# Side-chain replacements in an antibody Fv against copper resistance protein C

The only tryptophan in this Acinetobacter copper resistance protein C sat in a strand between a phenylalanine and a methionine, forming a hydrophobic stretch at the site the antibody faced. Every structure and outcome described here was computed, and none was measured.

Target sequence: MKQSILGALFLSLVFMTSHSFAHTTLLSATPAMNSVITQSPEKITLNFGDEVMLMNIKLLNAQGKNIPLNYQVNHDHKKSFDIAIPQLKAGQYTIFWMIMGADGHHMKGEYRFTLQAK

Starting Fv: VH: EVQLVQSGAEVKKPGASVKVSCKASGYTFLLSEIHWVRQAPGQGLEWIGGILTIFDIPFYRRKFQGRVTMTADTSTSTVYMELSSLRSEDTAVYYCAREDFHEDAITYWGQGTLVTVSS VL: DVQVTQSPSSLSASVGDRVTITCRSSESLKRRDGKDILSWYLHKPGKAPQLLIYEAGKLASGVPDRFSGSGSGTDFTLTISSLQPEDFATYYCQQDISTPATFGQGTKVEIK

The two are predicted to dock like this:
């Protein structure tokens, strides 16, 4: 009962806070935030609410180990970024991202997805 | 709860270097920004720099650029600040302080490390 | 760099007094998400600083409600509604909208 209440509150807060920052925050991603997928994707796609520079991105597995990405900082401001990723093993993954808006201010965030074995 | 434990007091001569450690408790190390702030005798708080642990990206105040190095060791949940070419005006209490990845404020502070630079 | 300047640099007050400290920023501290990234700290000699207020007006956990923050953009105020003996200390505002983070020069609140 207590764990169920805490779990529901956690999920609700995550979804609600994601919608409150639409014009400078992450609007959507592929793989989708908090999704469960069954095929290792070839890339990560990040879509932001405004044109930003993607300063850094990291992909961690469930053990907290960094999975190297081939991302070179593009100084152009864009709303969408595709980042190639290697073949993934089944497990939970966390994406960390950092952006700089046109005003020079930083924002950062994270999201998770799960790759299930077939 | 959350704790930041710093290394002990240091006495150094001008021109030397000092390396202060800051060990974090818990599983939140990668989700931390660690800031370093000092207070010289009779002075206010002065921000030196910080490090985004997940990205391993240090940021330094310009006046310390070239003399300060901040590093993180994720295996020990420890952040280090090394200040070189010490001068007498570097005598201060040095604090490490933590901001969570999602927080808008530095919330938790270490106990402070006195560094004394004297001939 | 974004500079923050406090006023006054010191003040004398008695227990029970209402105390007001101002902080002015050289640039807007409003982030694109609408939050003002300004914090207030209390600092006593020999102790670590203590967070009082974050995001200009939000009270930190465990901080008494006699402390309040107000303001937006470039002008901010810390108010202590009824000064207590433990409130005699130095107070700092701090911005973290951009790197480097900067502290105000401090306001020392002394017993009258």
């Amino acid at each position: 009962m207590k764990q169920s209440i805490l779990g529901a509150l956690f999920l609700s807060l995550v979804f609600m806070t994601s919608h409150s920052f639409a014009h400078t925050t992450l609007l959507s991603a592929t793989p989708a935030m908090n999704s469960v997928i069954t095929q290792s994707p070839e890339k990560i796609t990040l879509n932001f609410g405004d044109e930003v520079m993607l300063m850094n991105i990291k992909l961690l597995n469930a053990q907290g180990k960094n999975i190297p990405l081939n991302y070179q900082v593009n100084h152009d401001h864009k709303k969408s970024f595709d980042i190639a990723i290697p073949q993934l093993k089944a497990g939970q993954y966390t994406i960390f991202w950092m952006i700089m808006g046109a005003d020079g201010h930083h924002m950062k965030g994270e999201y998770r997805f799960t790759l299930q074995a077939k | 709860e959350v704790q930041l434990v710093q290394s002990g007091a240091e006495v150094k001569k001008p021109g030397a270097s000092v390396k202060v450690s800051c060990k974090a408790s818990g599983y939140t190390f990668l989700l931390s920004e660690i800031h370093w702030v000092r207070q010289a005798p009779g002075q206010g708080l002065e921000w030196i720099g910080g490090i985004l642990t997940i990205f391993d990206i240090p940021f330094y105040r310009r006046k310390f650029q070239g003399r300060v190095t901040m590093t993180a060791d994720t295996s020990t949940s420890t952040v280090y600040m090394e200040l070189s070419s010490l001068r007498s005006e570097d005598t201060a209490v040095y604090y490490c302080a933590r901001e969570d990845f999602h927080e808008d404020a530095i919330t938790y502070w270490g106990q402070g490390t006195l560094v004394t630079v004297s001939s | 760099d974004v500079q923050v300047t406090q006023s006054p640099s010191s003040l004398s007050a008695s227990v029970g007094d209402r105390v007001t400290i101002t902080c002015r920023s050289s640039e807007s501290l409003k982030r694109r998400d609408g939050k003002d990234i300004l914090s207030w700290y209390l600092h006593k000699p020999g102790k670590a600083p203590q967070l009082l207020i974050y995001e200009a007006g939000k009270l930190a956990s465990g901080v008494p409600d006699r402390f309040s923050g107000s303001g937006s953009g470039t002008d901010f105020t810390l108010t202590i509604s009824s000064l207590q003996p433990e409130d005699f200390a130095t107070y700092y505002c701090q911005q973290d909208i951009s790197t480097p983070a900067t502290f105000g020069q401090g306001t020392k609140v002394e017993i009258k």

HC and LC mark the antibody's heavy and light chains, each numbered sequentially, and residues without either label belong to the target. Each round was compared with the parent sequence, meaning the best design up to that point.

## Round 1: LC T99F

LC Thr99 in CDR-L3, which had no consistent contact with the target, was replaced by phenylalanine. The variant ranked about level with the parent sequence and was not kept. The ring found no steady partner either, while the pose shifted and LC Asp33 lost its packing against Phe21.

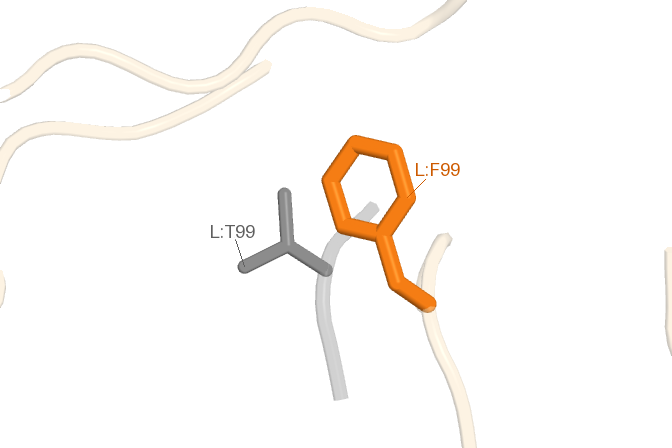
LC T99F is shown with the old side chain gray and the new one orange, with no target residue (blue in other close-ups) near enough to draw. Each close-up shows one of several predicted models, with close polar atoms joined by dashes; the discussion ignores those that don't recur across predictions.

## Round 2: LC D33N

LC Asp33 in CDR-L1 lay against Phe21 and became asparagine. The ranking hardly moved, so aspartate stayed. The amide only grazed Phe21 and Ala22, while a shifted pose brought HC Leu52 onto Met98 and HC Ile57 onto Asn56 and Met98. The negative charge seemed dispensable here.

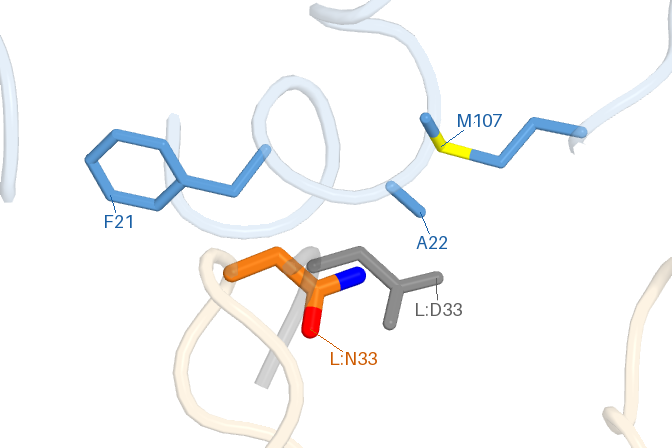
LC D33N is shown with target Phe21, Ala22 and Met107.

## Round 3: HC L52V

HC Leu52 in CDR-H2, which rested against Lys108, was shortened to valine. This ranked better and became the parent sequence.

Valine touched both Met98 and Lys108. As the pose adjusted, HC Glu33 gained a hydrogen bond to His106 and HC Ile57 met Asn56 and Met98, although LC Asp33 left Phe21. The smaller branched side chain may have let the heavy chain settle more closely over the strands.

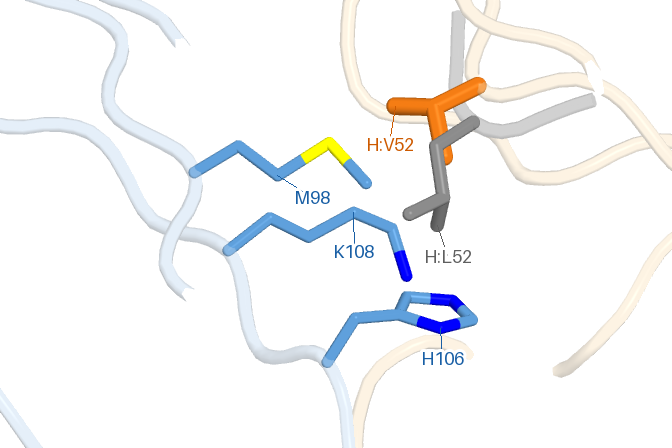
HC L52V is shown with target Met98, His106 and Lys108, the old binder superposed on the new pose.

## Round 4: HC I54Y

Tyrosine replaced HC Ile54, a CDR-H2 residue that contacted Lys58 and Phe96 and made a backbone hydrogen bond to Lys58. The variant ranked far worse and was dropped. No reliable binding geometry emerged, so new contacts could not be assigned. A long, rigid ring was plausibly too large for this space.

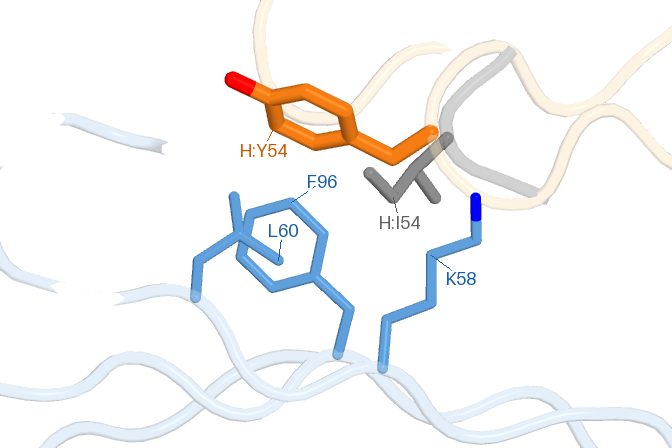
HC I54Y is shown with target Lys58, Leu60 and Phe96.

## Round 5: LC D96N

LC Asp96 in CDR-L3, in faint contact with His105, became asparagine. The predicted stability of the complex was essentially unchanged, and the parent sequence stood. Asparagine made no persistent contact, suggesting that this side chain contributed little in that pose.

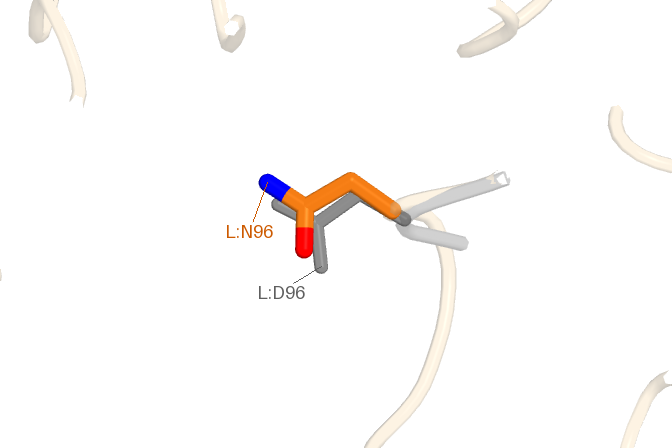
LC D96N is shown with the old binder superposed on the new pose and no target residue within drawing range.

## Round 6: LC S98W

LC Ser98, also in CDR-L3 and just brushing His105, was exchanged for tryptophan. The replacement was predicted to destabilize the complex and was discarded. The indole did pack against Asp103 and His105, but the pose moved. Fitting a bulky ring beside these polar residues may have cost more than the added contact returned.

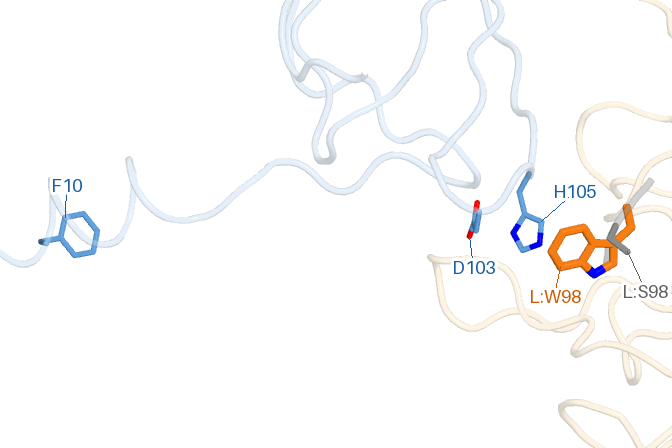
LC S98W is shown with target Phe10, Asp103 and His105.

## Round 7: HC F55Y

HC Phe55 in CDR-H2 lay across two strands, touching Asn56, Ile57 and Lys58 on one and Phe96, Trp97 and Met98 on the other. With tyrosine in its place, the design ranked far worse, so phenylalanine remained. The variant could not be placed on the target with confidence. Since only a hydroxyl was added, the site probably lacked room or a hydrogen-bond partner for it.

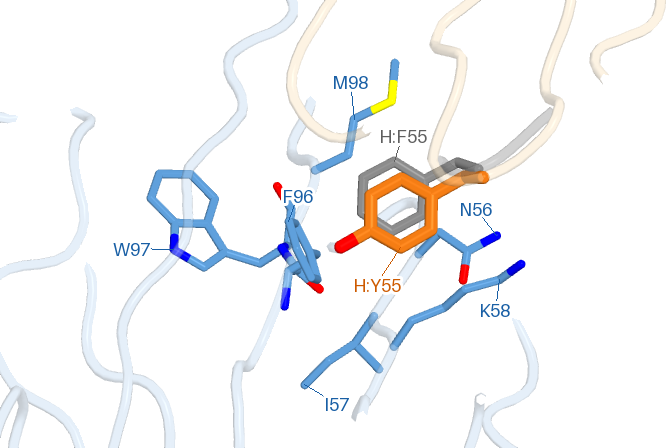
HC F55Y is superposed on the earlier pose, with target Asn56, Ile57, Lys58, Phe96, Trp97 and Met98.

## Round 8: LC R32H

LC Arg32 in CDR-L1 formed a salt bridge with Asp50 and was changed to histidine. The two designs ranked about the same, and arginine was retained. Histidine lost the bridge and only skimmed Asp103. An ion pair on a loop may have been worth little, since water competes for exposed charges.

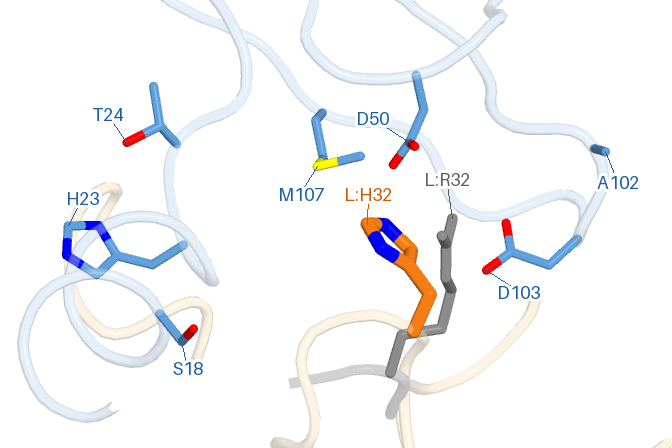
LC R32H is shown with nearby target residues including His23, Asp50 and Asp103.

## Round 9: HC F59M

HC Phe59 in CDR-H2 covered Met55, Met98 and His106. Its replacement by methionine ranked worse and was not carried forward.

Methionine kept only the His106 contact. In the altered pose, HC Val52 and HC Ile57 both left Met98, and HC Glu33 lost its hydrogen bond to His106. The flat ring apparently supported neighboring contacts in a way that a flexible side chain could not.

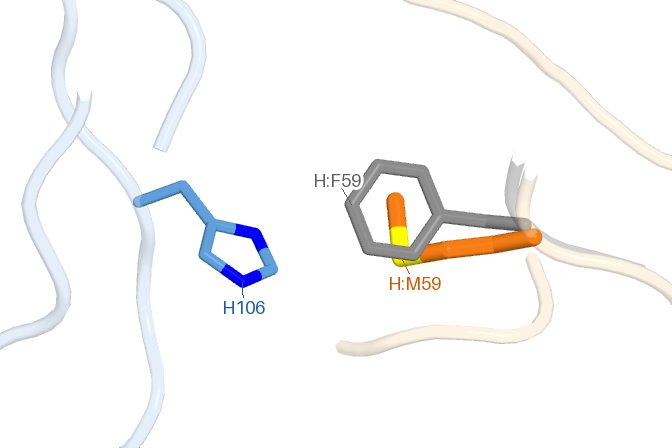
HC F59M is shown with target His106, the old binder superposed on the new pose.

## Round 10: LC T99F

LC Thr99 still had no steady target contact when phenylalanine was tried again, now alongside HC Val52. This time the replacement was predicted to stabilize the complex, and it joined the parent sequence.

The pose shifted and the ring lightly touched His105, too little to explain the gain. Because the backgrounds in rounds 1 and 10 differed only by HC L52V, the benefit seemed to depend on that replacement.

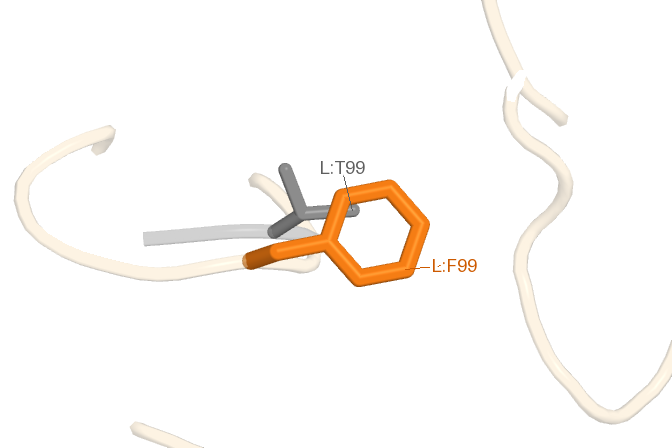
LC T99F is shown with the old binder superposed on the new pose and no target residue close enough to draw.

## Round 11: LC S98N

LC Ser98, still at the edge of His105, became asparagine. The result ranked worse, and serine stayed. The pose moved, and asparagine made only glancing contact with Asp103 and His105. Together with the tryptophan result, this suggested a preference for a small side chain, though the contacts gave no clear cause.

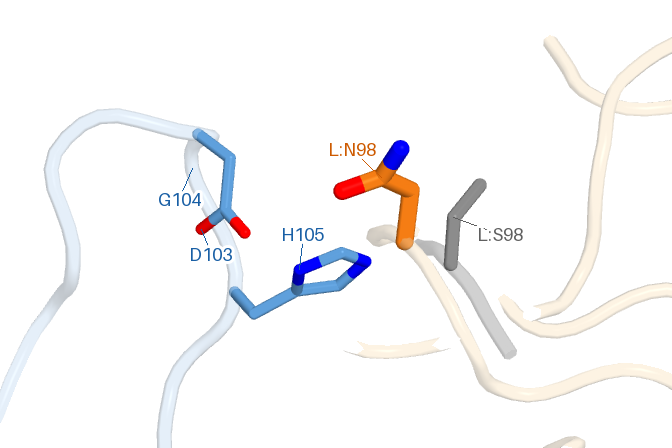
LC S98N is shown with target Asp103, Gly104 and His105.

## Round 12: HC I54V

HC Ile54, packed against Lys58 and Phe96, was trimmed to valine. The design ranked better and was adopted as the parent sequence.

Valine preserved the Phe96 contact and the backbone hydrogen bond to Lys58, but no longer packed against that lysine. With the shift in pose, HC Glu99 formed a salt bridge with Lys108 and LC Asp96 hydrogen-bonded to His105, while LC Ile97 lost a backbone hydrogen bond to His105. Less bulk probably allowed better seating, which would also fit the poor result with tyrosine.

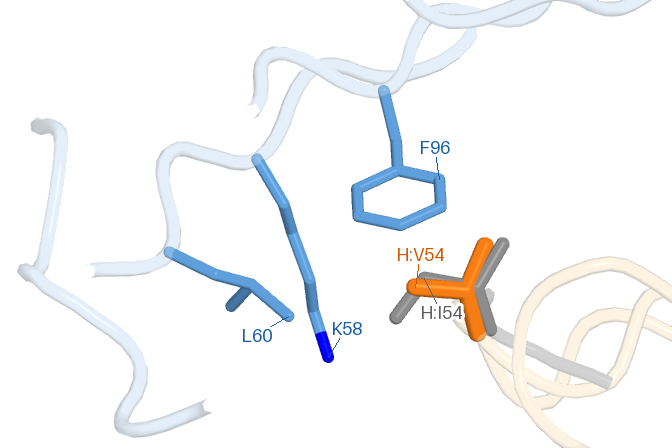
HC I54V is shown with target Lys58, Leu60 and Phe96.

## Round 13: LC D33R

LC Asp33, by then back against Phe21, was replaced by arginine. The charge reversal was predicted to destabilize the complex greatly and was rejected.

Arginine still touched Phe21, but the pose changed. HC Ile57 left Met98, HC Glu99 lost its bridge to Lys108, and LC Asp96 lost its hydrogen bond to His105. Neutral asparagine had been tolerated in an earlier background, so added length or positive charge was a likelier cause than loss of the acid.

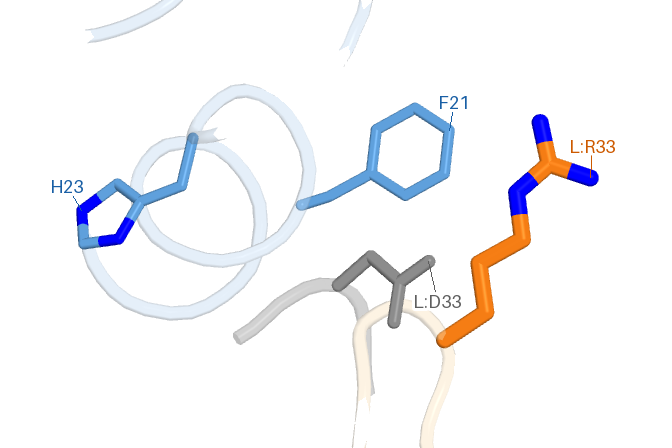
LC D33R is shown with target Phe21 and His23.

## Round 14: HC F55L

Leucine replaced HC Phe55, which still spanned Asn56 to Lys58 and Phe96 to Met98. This ranked far worse, leaving the parent sequence unchanged. No dependable pose was obtained. Hydrophobicity alone seemed insufficient, and the leucine and tyrosine results together pointed to a need for a flat ring without a polar tip.

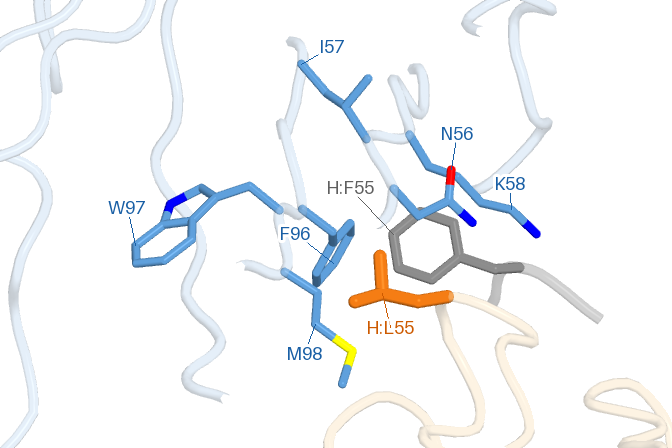
HC F55L is shown with target Asn56, Ile57, Lys58, Phe96, Trp97 and Met98.

## Round 15: LC R31T

LC Arg31 in CDR-L1, which only brushed Met107, became threonine. The replacement was predicted to stabilize the complex and was carried forward. Threonine nestled against His23 in a shifted pose. A short, neutral side chain may have suited this loop better than a long, charged one that made little contact.

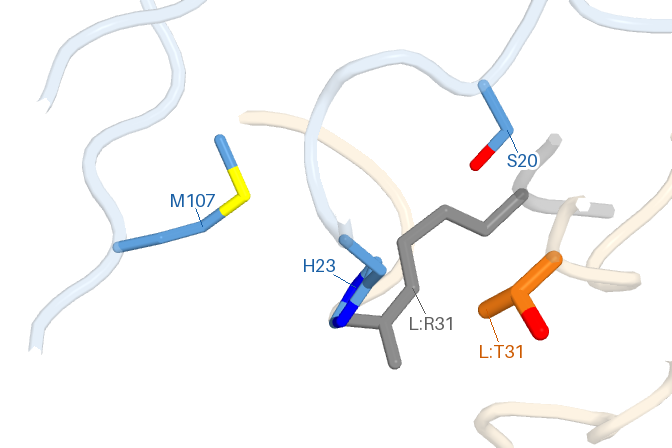
LC R31T is shown with target Ser20, His23 and Met107.

## Round 16: HC E33T

HC Glu33 in CDR-H1 lay against His106 and Lys108, with a hydrogen bond to the first and a salt bridge to the second. Threonine here ranked far worse, and glutamate was kept.

Threonine scarcely reached Lys108. The pose moved, separating HC Ile57 from Met98 and HC Phe59 from His106 and breaking the hydrogen bond between HC His102 and Glu110. New packing of LC Ile97 on His105 and LC Phe99 on His106 did not compensate. Glutamate's reach and charge probably both mattered, although this replacement could not separate them.

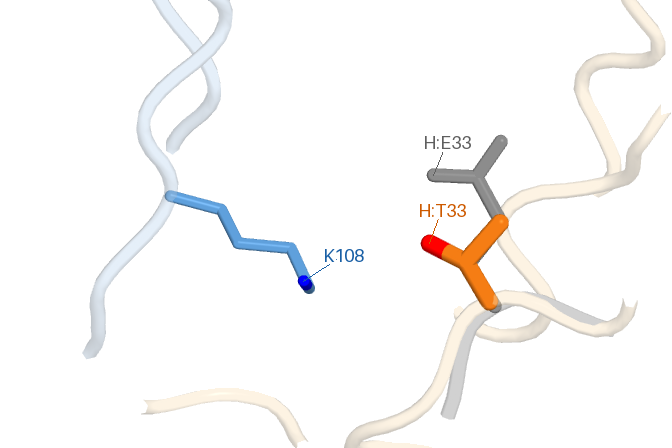
HC E33T is shown with target Lys108, the old binder superposed on the new pose.

## The resulting design: HC L52V + HC I54V + LC R31T + LC T99F

The best design came from round 15. It ranked far better than the starting Fv, and its interface was predicted with confidence.

Final Fv: VH: EVQLVQSGAEVKKPGASVKVSCKASGYTFLLSEIHWVRQAPGQGLEWIGGIVTVFDIPFYRRKFQGRVTMTADTSTSTVYMELSSLRSEDTAVYYCAREDFHEDAITYWGQGTLVTVSS VL: DVQVTQSPSSLSASVGDRVTITCRSSESLKTRDGKDILSWYLHKPGKAPQLLIYEAGKLASGVPDRFSGSGSGTDFTLTISSLQPEDFATYYCQQDISFPATFGQGTKVEIK

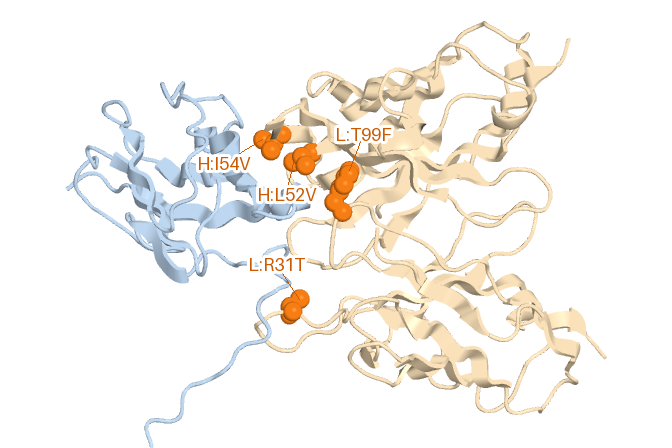
The whole final complex is shown with the target pale blue, the binder pale orange and the side chains that differ from the start as orange spheres.

## What the predictions favored against this target

The modelled interface rested on hydrophobic CDR-H2 residues covering the strands around Phe96 and Met98. The predictions favored phenylalanine at HC 55 and HC 59, with compact valines at HC 52 and HC 54. Beside this patch they favored a long acidic side chain at HC 33 to engage His106 and Lys108. In CDR-H3, HC Glu99, HC Phe101 and HC His102 covered Lys108 through Glu110, but these were never varied.

The light chain worked around His23 and His105. There, the predictions favored threonine at LC 31, a small serine at LC 98 and, once HC Val52 was present, phenylalanine at LC 99. Removing the charge at LC 32, LC 33 or LC 96 made little difference when tried, though LC Asp96 gained its hydrogen bonds only later.

The replacements to avoid were tyrosine or leucine at HC 55, a large ring at HC 54, methionine at HC 59, a short neutral residue at HC 33, arginine at LC 33 and larger side chains at LC 98. Overall, predicted binding benefited from keeping the central rings and the glutamate while trimming nearby aliphatic side chains.